# Mutating an antibody Fv against a Bacillaceae DUF4871 protein

The starting design was an antibody Fv that sat across strands and loops of a DUF4871 domain-containing protein from unclassified Bacillaceae. All structures, and whether each mutation helped or hurt binding, were computed predictions that no experiment checked.

Target sequence, possibly a single domain: MNIKWTSISLLFILAVSLLYGCSGEESWKPSETFTHDHLTLYGVEGTFGMVKVNGEADEPAFPVGQGRQYDLFFLGDSKEFGGATYTMMATHQGTEEAVQLYEGEIANNRSGAKLFLDEAGLWKISVTVDERPFASFIVEVDEK

Starting design: VH: QVQLVQSGAEVKKPGSSVKVSCKASGYIFKYHDLHWVRQAPGQGLEWIGYIDPEDGDAEYNQKFKDKATITADESTNTAYMELSSLRSEDTAVYYCARWDSGDDYWGQGTLVTVSS VL: DIQMTQSPSTLSASVGDRVTITCSASSSINFAHWYQQKPGKAPKLLIYTTTYLASGVPARFSGSGSGTEFTLTISSLQPDDFATYYCHQYHYDPNTFGQGTKVEVK

Predicted starting complex, target first:
């Protein structure tokens, strides 16, 4: 009697489909901003923040297709930041290939970076400090 | 060491043009905008504009839009500013500069003197 | 355009004095930067992002402010501090500088 086997197989297929659909594949949302020294920063509170410091009034914080200058804040209380290097990588939603946005050195727990993002939509920015993961967050890149 | 080295002083007649160079070294040229600032004798600092060396896009203070042309050559790490239709009011020291969070770098300045 | 207006234009002071220079923006900005310039030299960054000291700047320099009002303070003036000071904003194009404040010997 094969009916019981086929019923069990269909239940397994449905259960797998439901688990697959419940995986949170659409979990990408812009990360919450936070306040630091009266500034609104993009990043990970207590760890890393960034803010655009040039451009036109009323343009998005992350405009597509234009290089913009950002002030960077390294927010941990660690001496490892003095003279440390960092790399900023970004991945557009729906791709696996990360691109390098910038690399530089940290001085006084700060740095500046010129970033260029060539597609609108959600991007995951990943920051490493001395080749160690440091912060990861999602920003929305918009047309002006 | 980051350095910005500008071309030497120029004496020009009214109506002529001048091209000032700014050669960058000690950093990745395309990662930073380069700005031009002028200072007339006894006067304050006045922003002219900047260039993004990666794509050659320049932005200008509206006051200088018909006066200055800013370009960059990524292959030589050199930015240029050309001033056209020179007048005596254009007599100034012209600086190239790069400013990051926490650090700034300025060229030594180029004196352009416009006199007959 | 964001106009940056410094006060005073000239300040006479003695070594040891507390010196305060203000910068008013014509509309709200997120932060201001401060530069020192000596005759015949390029400007040099002192304070960035309103409150942070640039590399190698002595702790007697400090900055404060928000919105439209920003202040540079020298807690105890030293002989090396007689110079002209400029505030700067580059958050909005065009970049603008204050007109300068000359700190000179009394």
């Amino acid at each position: 009697m094969n009916i019981k086997w086929t019923s069990i197989s269909l239940l397994f297929i449905l259960a797998v489909s439901l688990l697959y659909g419940c995986s949170g594949e659409e979990s990408w949302k812009p990360s919450e901003t936070f306040t630091h020294d009266h500034l609104t920063l993009y990043g990970v509170e207590g760890t890393f923040g960034m803010v655009k410091v040039n451009g036109e009034a009323d343009e998005p914080a992350f405009p597509v297709g234009q290089g913009r200058q950002y002030d960077l804040f390294f927010l941990g209380d660690s001496k490892e930041f003095g003279g440390a290097t960092y790399t900023m990588m970004a991945t557009h939603q729906g791709t696996e290939e990360a691109v390098q946005l910038y690399e530089g050195e940290i001085a006084n727990n700060r740095s500046g970076a010129k970033l260029f993002l060539d597609e609108a939509g959600l991007w995951k920015i990943s920051v490493t400090v001395d080749e160690r993961p440091f912060a990861s967050f999602i920003v929305e890149v918009d047309e002006k | 060491q980051v350095q910005l080295v500008q071309s030497g002083a120029e004496v020009k007649k009214p109506g002529s043009s001048v091209k000032v160079s700014c050669k960058a070294s000690g950093y990745i040229f395309k990662y930073h905008d380069l700005h031009w600032v002028r200072q007339a004798p006894g006067q304050g600092l006045e922003w002219i504009g900047y260039i993004d060396p990666e794509d050659g896009d320049a932005e200008y203070n509206q006051k200088f839009k018909d006066k200055a042309t800013i370009t960059a050559d990524e292959s030589t790490n050199t930015a240029y500013m050309e001033l056209s239709s020179l007048r005596s009011e254009d007599t100034a020291v012209y600086y190239c500069a790069r400013w990051d969070s926490g650090d700034d770098y300025w060229g030594q300045g180029t004196l352009v003197t416009v006199s007959s | 355009d964001i106009q940056m207006t410094q006060s005073p234009s000239t300040l006479s002071a003695s070594v040891g004095d507390r010196v305060t220079i203000t910068c008013s923006a014509s509309s709200s900005i997120n932060f201001a930067h401060w530069y020192q310039q000596k005759p015949g030299k390029a400007p040099k960054l002192l304070i960035y992002t309103t409150t942070y000291l640039a590399s190698g700047v002595p702790a007697r320099f400090s900055g404060s402010g928000s919105g439209t009002e920003f202040t540079l303070t020298i807690s105890s003036l030293q002989p090396d501090d007689f110079a002209t000071y400029y505030c700067h904003q580059y958050h909005y194009d065009p970049n603008t500088f204050g007109q300068g404040t000359k700190v000179e010997v009394k």

HC and LC mark the binder's heavy and light chains, each numbered sequentially. Residues without a chain label belong to the target.

HC D33 and HC D52 formed salt bridges with target K114, while HC Y31 and HC H32 met target Y102. LC F31 rested against hydrophobic target residues L39, V51 and V53, and LC Y52 against target F73 and R110. LC CDR3 followed the target from V53 to A57, making backbone hydrogen bonds.

## HC Y31->K, LC H91->K and LC D93->L

HC Y31 touched target Y102 and hydrogen-bonded to Q100. LC H91 and LC D93 paired with the target backbone at V53 and G55 respectively, placing the aspartate near acidic E56.

The candidate was a better predicted binder and became the parent, the base for further mutations. HC K31 hydrogen-bonded to target Y102 and the E103 backbone, LC K91 paired with the backbone of N54 and G55, and LC L93 lay against N54. Relief of charge repulsion may have helped, though no mutation was tested alone.

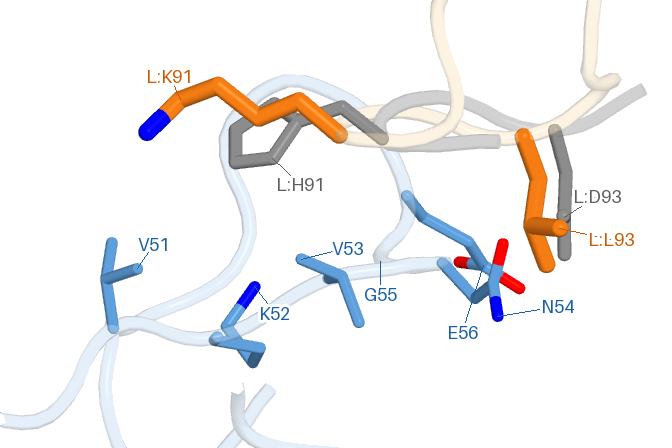
LC H91->K and LC D93->L beside target V51 to E56, with old side chains gray, new ones orange and target residues blue. Only one of the repeated predictions is pictured each time, with dashes for its possible hydrogen bonds; some don't hold up in repeat predictions, and the text doesn't count them.

## HC D52->E, LC Y92->R and LC L93->I

In the parent, HC D52 bridged to target K114, LC Y92 touched A57, and LC L93 met N54 and G55. These mutations were predicted to be severely damaging and were dropped. No reliable pose emerged, so contacts could not explain the loss.

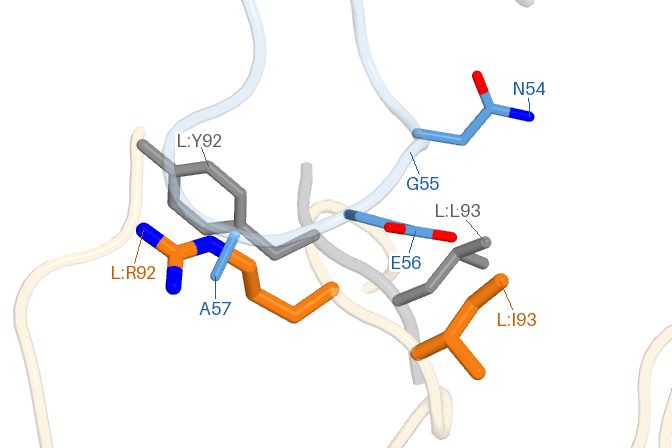
LC Y92->R and LC L93->I near target N54 to A57.

## HC D52->L, LC Y90->K and LC L93->V

This candidate replaced the HC aspartate at target K114, the LC tyrosine against V53 and N54, and the LC leucine against N54. It was a far poorer predicted binder, and the parent stayed. The Fv could not be placed with confidence, leaving the cause open, although a lysine beside hydrophobic V53 could have been costly.

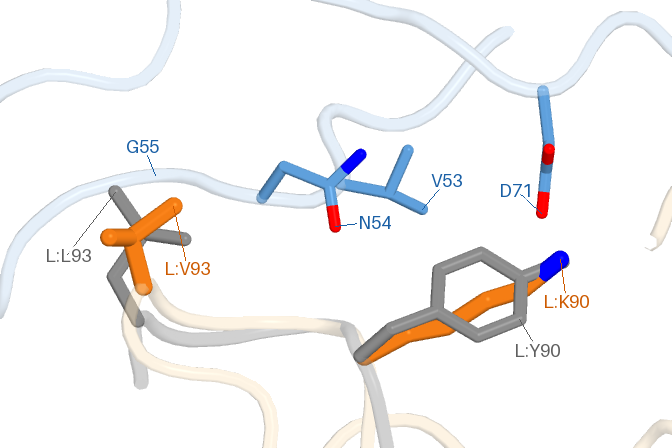
LC Y90->K and LC L93->V with target V53, N54, G55 and D71.

## LC Y90->L

LC Y90 leaned on target V53 and N54 and bonded to the N54 backbone. Leucine was predicted to be damaging and was not kept. It preserved the V53 contact and backbone bond, but both it and HC Y50 lacked the former packing against N54. A wholly nonpolar side chain may have suited this partly polar site less well.

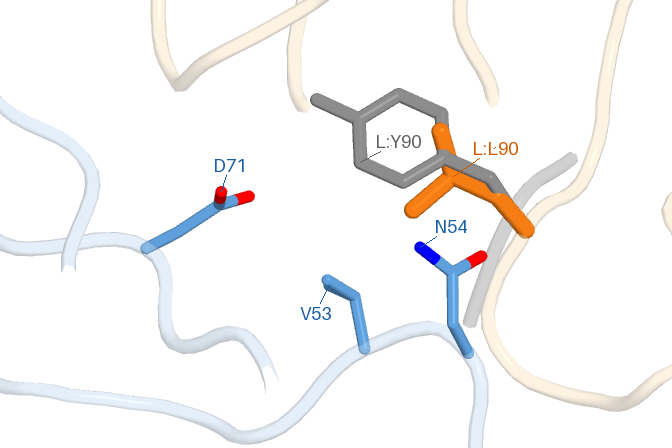
LC Y90->L among target V53, N54 and D71.

## LC L93->N

LC L93 covered target N54 and paired with the G55 backbone. Asparagine made a poorer predicted binder, so leucine remained. LC N93 kept both interactions and added a hydrogen bond to the N54 backbone. That bond perhaps failed to repay the cost of stripping water from an amide.

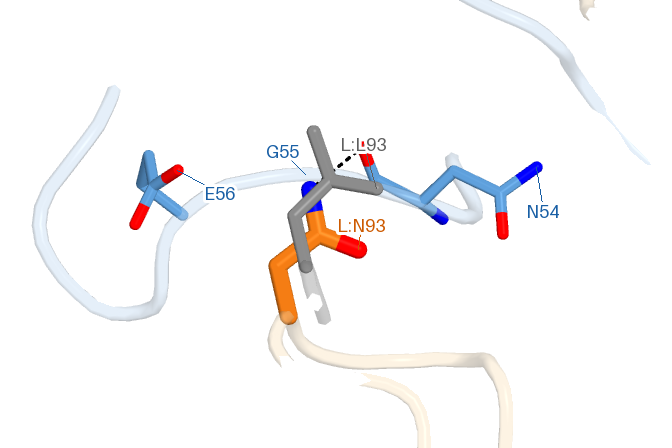
LC L93->N beside target N54, G55 and E56.

## HC G102->A, LC Y90->V and LC L93->Y

HC G102 only grazed target N108, whereas LC Y90 and LC L93 held the stretch from V53 to G55. Together the mutations were predicted to be damaging, and the parent stood.

The pose shifted. LC V90 lost the backbone bond to target N54, LC Y93 hydrogen-bonded to that residue, and HC A102 brushed R110. HC K31 also lost its bond to E103, suggesting that the reshaping disturbed distant contacts.

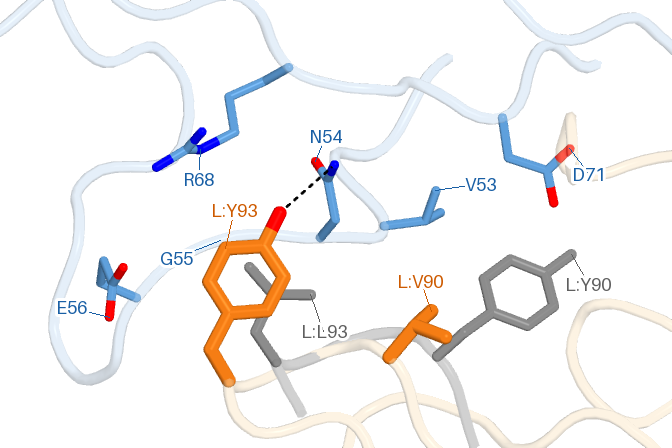
LC L93->Y and LC Y90->V with target V53 to E56, R68 and D71.

## LC K91->P, LC Y92->I and LC L93->G

LC K91 and LC L93 made backbone bonds along target N54 and G55, and LC Y92 touched A57. The candidate was a much poorer predicted binder and was discarded. Its placement was uncertain. Proline lacks a backbone NH and glycine adds flexibility, so the loop may have lost the shape needed for pairing.

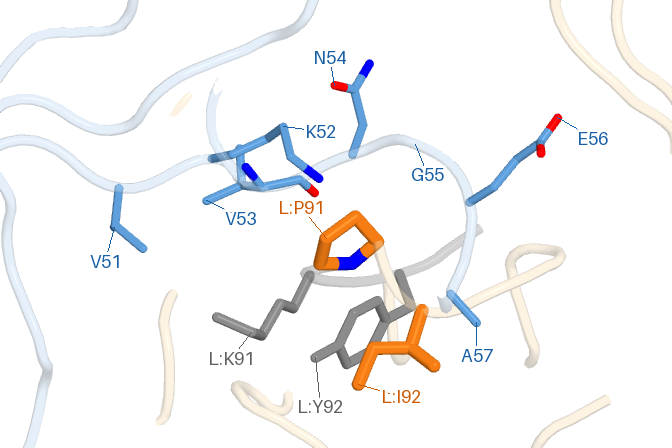
LC K91->P and LC Y92->I along target V51 to A57.

## HC D33->Q

HC D33 formed a salt bridge with target K114. Glutamine was predicted to be advantageous and was carried forward. It hydrogen-bonded to target N54 and rested against Q69, while HC D55 and HC D57 took up salt bridges with K114 and HC D103 bonded to N108. In this parent, the longer, neutral side chain apparently added contacts while nearby acids satisfied the lysine.

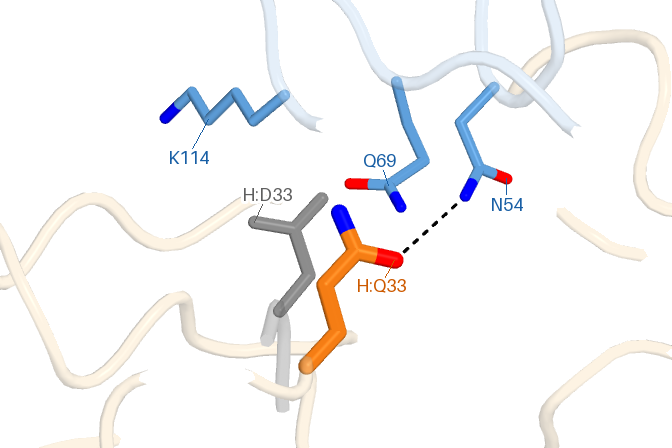
HC D33->Q among target N54, Q69 and K114.

## LC F31->K

The ring of LC F31 lay against target L39. With lysine there, the Fv was a poorer predicted binder, and phenylalanine was retained. LC K31 still touched L39 and gained a salt bridge to target D71, but LC Y90 lost a hydrogen bond to that aspartate. The new bridge probably did not offset placing a charge on a hydrophobic patch.

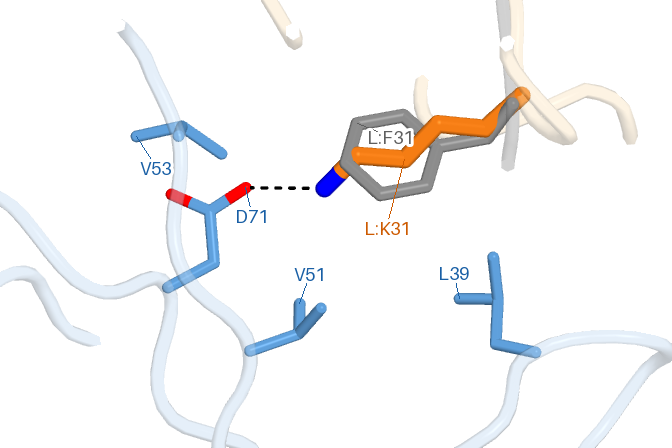
LC F31->K near target L39, V51, V53 and D71.

## HC Y50->H, HC D52->G and LC N30->A

HC Y50 contacted target N54, HC D52 bridged to K114, and LC N30 skimmed L39. The set was predicted to be tolerated, with no clear gain, so the parent was unchanged.

HC H50 and LC A30 kept similar contacts, while HC G52 made no lasting ones. HC E59 gained a salt bridge to target R68, and LC K91 bonded to the target K52 backbone. The HC D52 bridge thus seemed dispensable here, perhaps because these gains compensated.

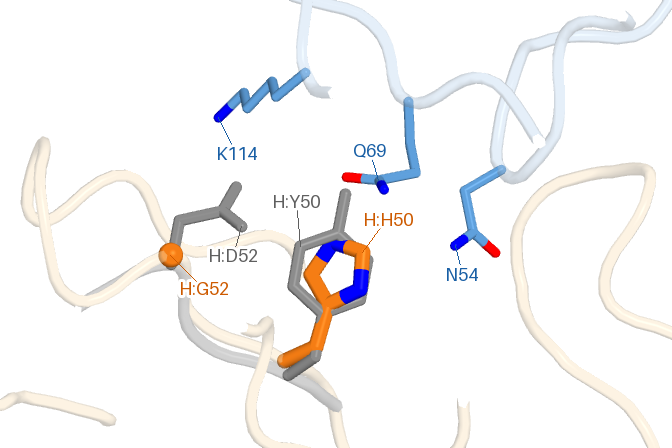
HC Y50->H and HC D52->G with target N54, Q69 and K114.

## HC Q33->D, LC F31->R and LC K91->M

HC Q33 engaged target N54 and Q69, LC F31 touched L39, and LC K91 paired with the backbone of N54 and G55. Replacing them was predicted to be highly damaging, and none of the mutations was kept.

LC M91 preserved the backbone bonds, and LC R31 bridged to target D71. HC D33 regained K114, but HC D55 and HC D57 lost it, and HC S101 lost its bond to R110. Both the reversion and a charge at LC 31 had been unfavorable alone, so each may have contributed.

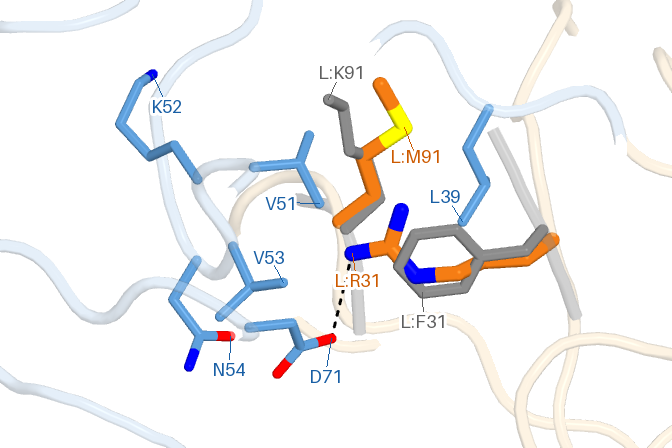
LC K91->M and LC F31->R near target L39, V51 to N54 and D71.

## HC D55->L, HC W99->G and LC Y90->N

HC D55 bridged to target K114, HC W99 had no consistent target contact, and LC Y90 met V53, N54 and D71. This candidate was a better predicted binder and became the parent.

HC L55 reached target F116, HC E54 took up K114 as HC D57 released it, and HC S101 bonded to the S111 backbone. LC N90 kept the V53 contact and N54 backbone bond but gave up D71, while HC G99 stayed off the target. New hydrophobic packing or the room left by smaller side chains could explain the gain, but their effects were not separated.

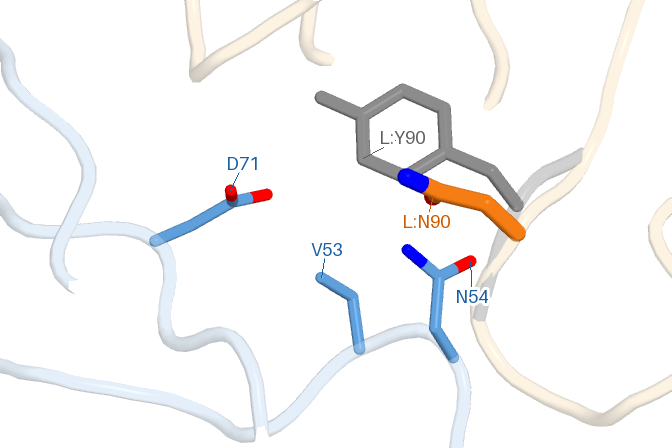
LC Y90->N beside target V53, N54 and D71.

## HC E54->W, LC N90->M and LC L93->F

HC E54 paired with target K114, while LC N90 and LC L93 lined V53 to G55. The result was a far poorer predicted binder, which was set aside.

Both new LC residues kept their backbone bonds, but HC W54 only brushed target N2 and I3. HC contacts with Y102, F116 and R110 were also lost. Trading a salt bridge for a bulky ring may have unsettled the HC side, though the LC mutations could share responsibility.

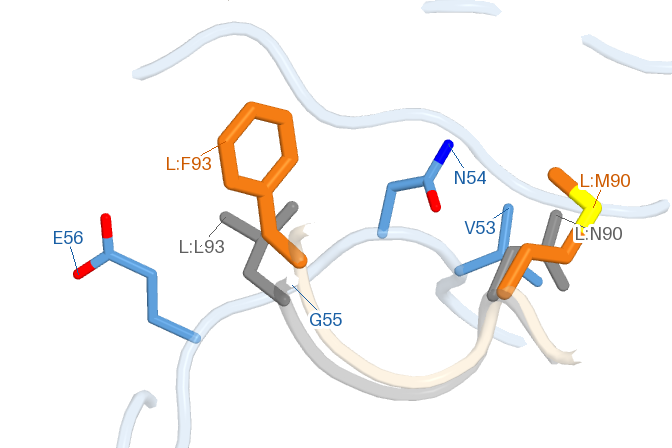
LC L93->F and LC N90->M along target V53 to E56.

## HC Q33->D

In this parent, HC Q33 hydrogen-bonded to target N54 but no longer lay against Q69. Restoring aspartate was predicted to be tolerated without benefit, so glutamine stayed. HC D33 bridged to target K114 as HC E54 let go, apparently an even exchange. Glutamine's earlier advantage therefore seemed to depend on its neighbors.

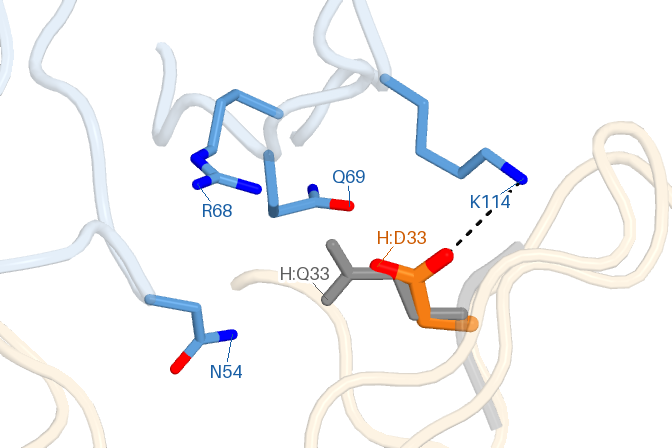
HC Q33->D with target N54, R68, Q69 and K114.

## HC Q33->D, LC F31->R and LC K91->I

HC Q33 bonded to target N54, LC F31 covered L39 and V53, and LC K91 now only skirted K52 to G55. The combination was predicted to be strongly damaging and was rejected.

HC D33 bridged to target K114, LC R31 touched L39, V51 and the K52 backbone, and LC I91 made only glancing contact. Hydrogen bonds to target N108 and R110 disappeared. Since HC Q33->D alone had been tolerated, the LC mutations were the likelier cause.

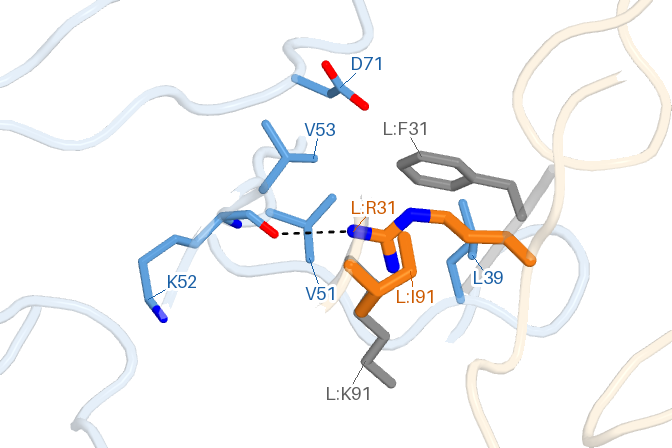
LC F31->R and LC K91->I near target L39, V51 to V53 and D71.

## HC K31->I, HC Q33->D and LC L93->Y

HC K31 bonded to target Y102 and E103, HC Q33 to N54, and LC L93 to G55. Mutating them gave a much poorer predicted binder, and the parent held.

HC I31 touched target Y102 but made no hydrogen bonds. HC D33 replaced HC E54 at K114, LC Y93 kept the leucine's contacts, and HC S101 lost its bond to R110. The missing bonds at HC 31 plausibly mattered, although the larger LC residue could also have contributed.

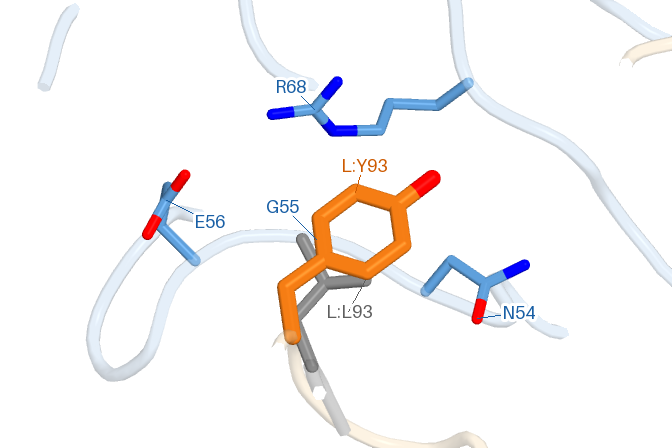
LC L93->Y beside target N54, G55, E56 and R68.

## HC K31->V, HC H32->Y and LC Y52->Q

HC K31 held target Y102 and E103, HC H32 lightly touched Y102 and K114, and LC Y52 rested on R110. These mutations were predicted to be very damaging and were not adopted. The modelled complex was too uncertain to show why.

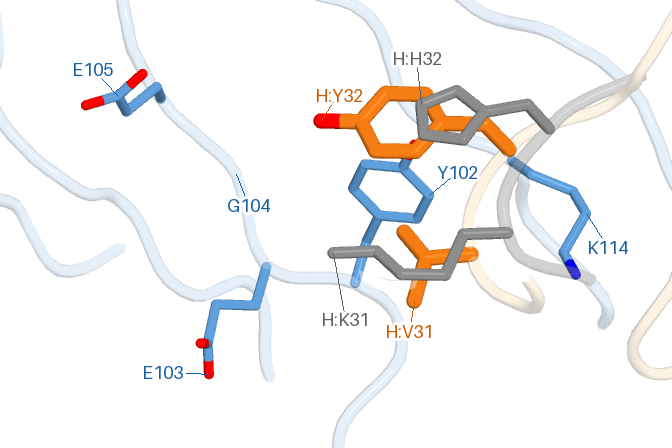
HC K31->V and HC H32->Y near target Y102 to E105 and K114.

## The final design and what the predictions favored

The best design carried HC Y31->K, HC D33->Q, HC D55->L, HC W99->G, LC Y90->N, LC H91->K and LC D93->L. It was a far better predicted binder than the start, with a confidently modelled interface.

Final design: VH: QVQLVQSGAEVKKPGSSVKVSCKASGYIFKKHQLHWVRQAPGQGLEWIGYIDPELGDAEYNQKFKDKATITADESTNTAYMELSSLRSEDTAVYYCARGDSGDDYWGQGTLVTVSS VL: DIQMTQSPSTLSASVGDRVTITCSASSSINFAHWYQQKPGKAPKLLIYTTTYLASGVPARFSGSGSGTEFTLTISSLQPDDFATYYCHQNKYLPNTFGQGTKVEVK

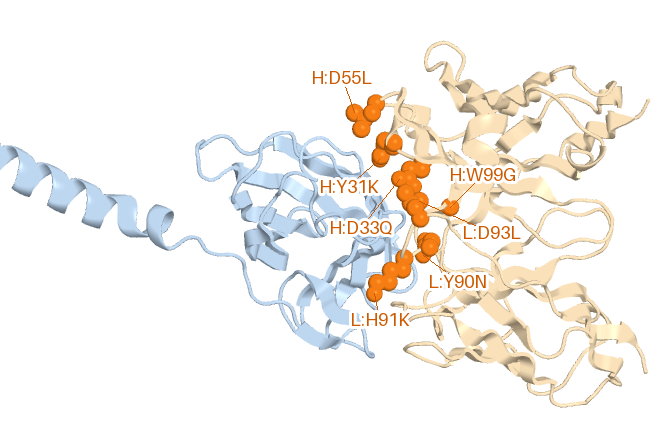
The final complex, with the target pale blue, the binder pale orange and side chains that differ from the start as orange spheres.

On the LC, the predictions favored backbone pairing with target N54 and G55, supported by leucine at LC 93 and an uncharged side chain with a polar group at LC 90. They also favored phenylalanine at LC 31 against target L39 and V53. LC Y48 and LC Y52 stayed against target R110, though neither was tested alone.

On the HC, the favored combination had lysine at HC 31 by target Y102 and E103, leucine at HC 55 against F116, and glycine at HC 99. Acidic residues surrounded target K114, although which ones paired with it could vary. Glutamine at HC 33 matched or bettered aspartate.

The predictions argued against positive charge at LC 31, leucine at LC 90 and asparagine at LC 93. With evidence only from combined mutations, they also disfavored aromatic residues at LC 93, proline and glycine in that loop, and branched hydrophobic residues at HC 31. An added salt bridge or hydrogen bond was not enough to improve predicted binding when it replaced a well-placed hydrophobic side chain.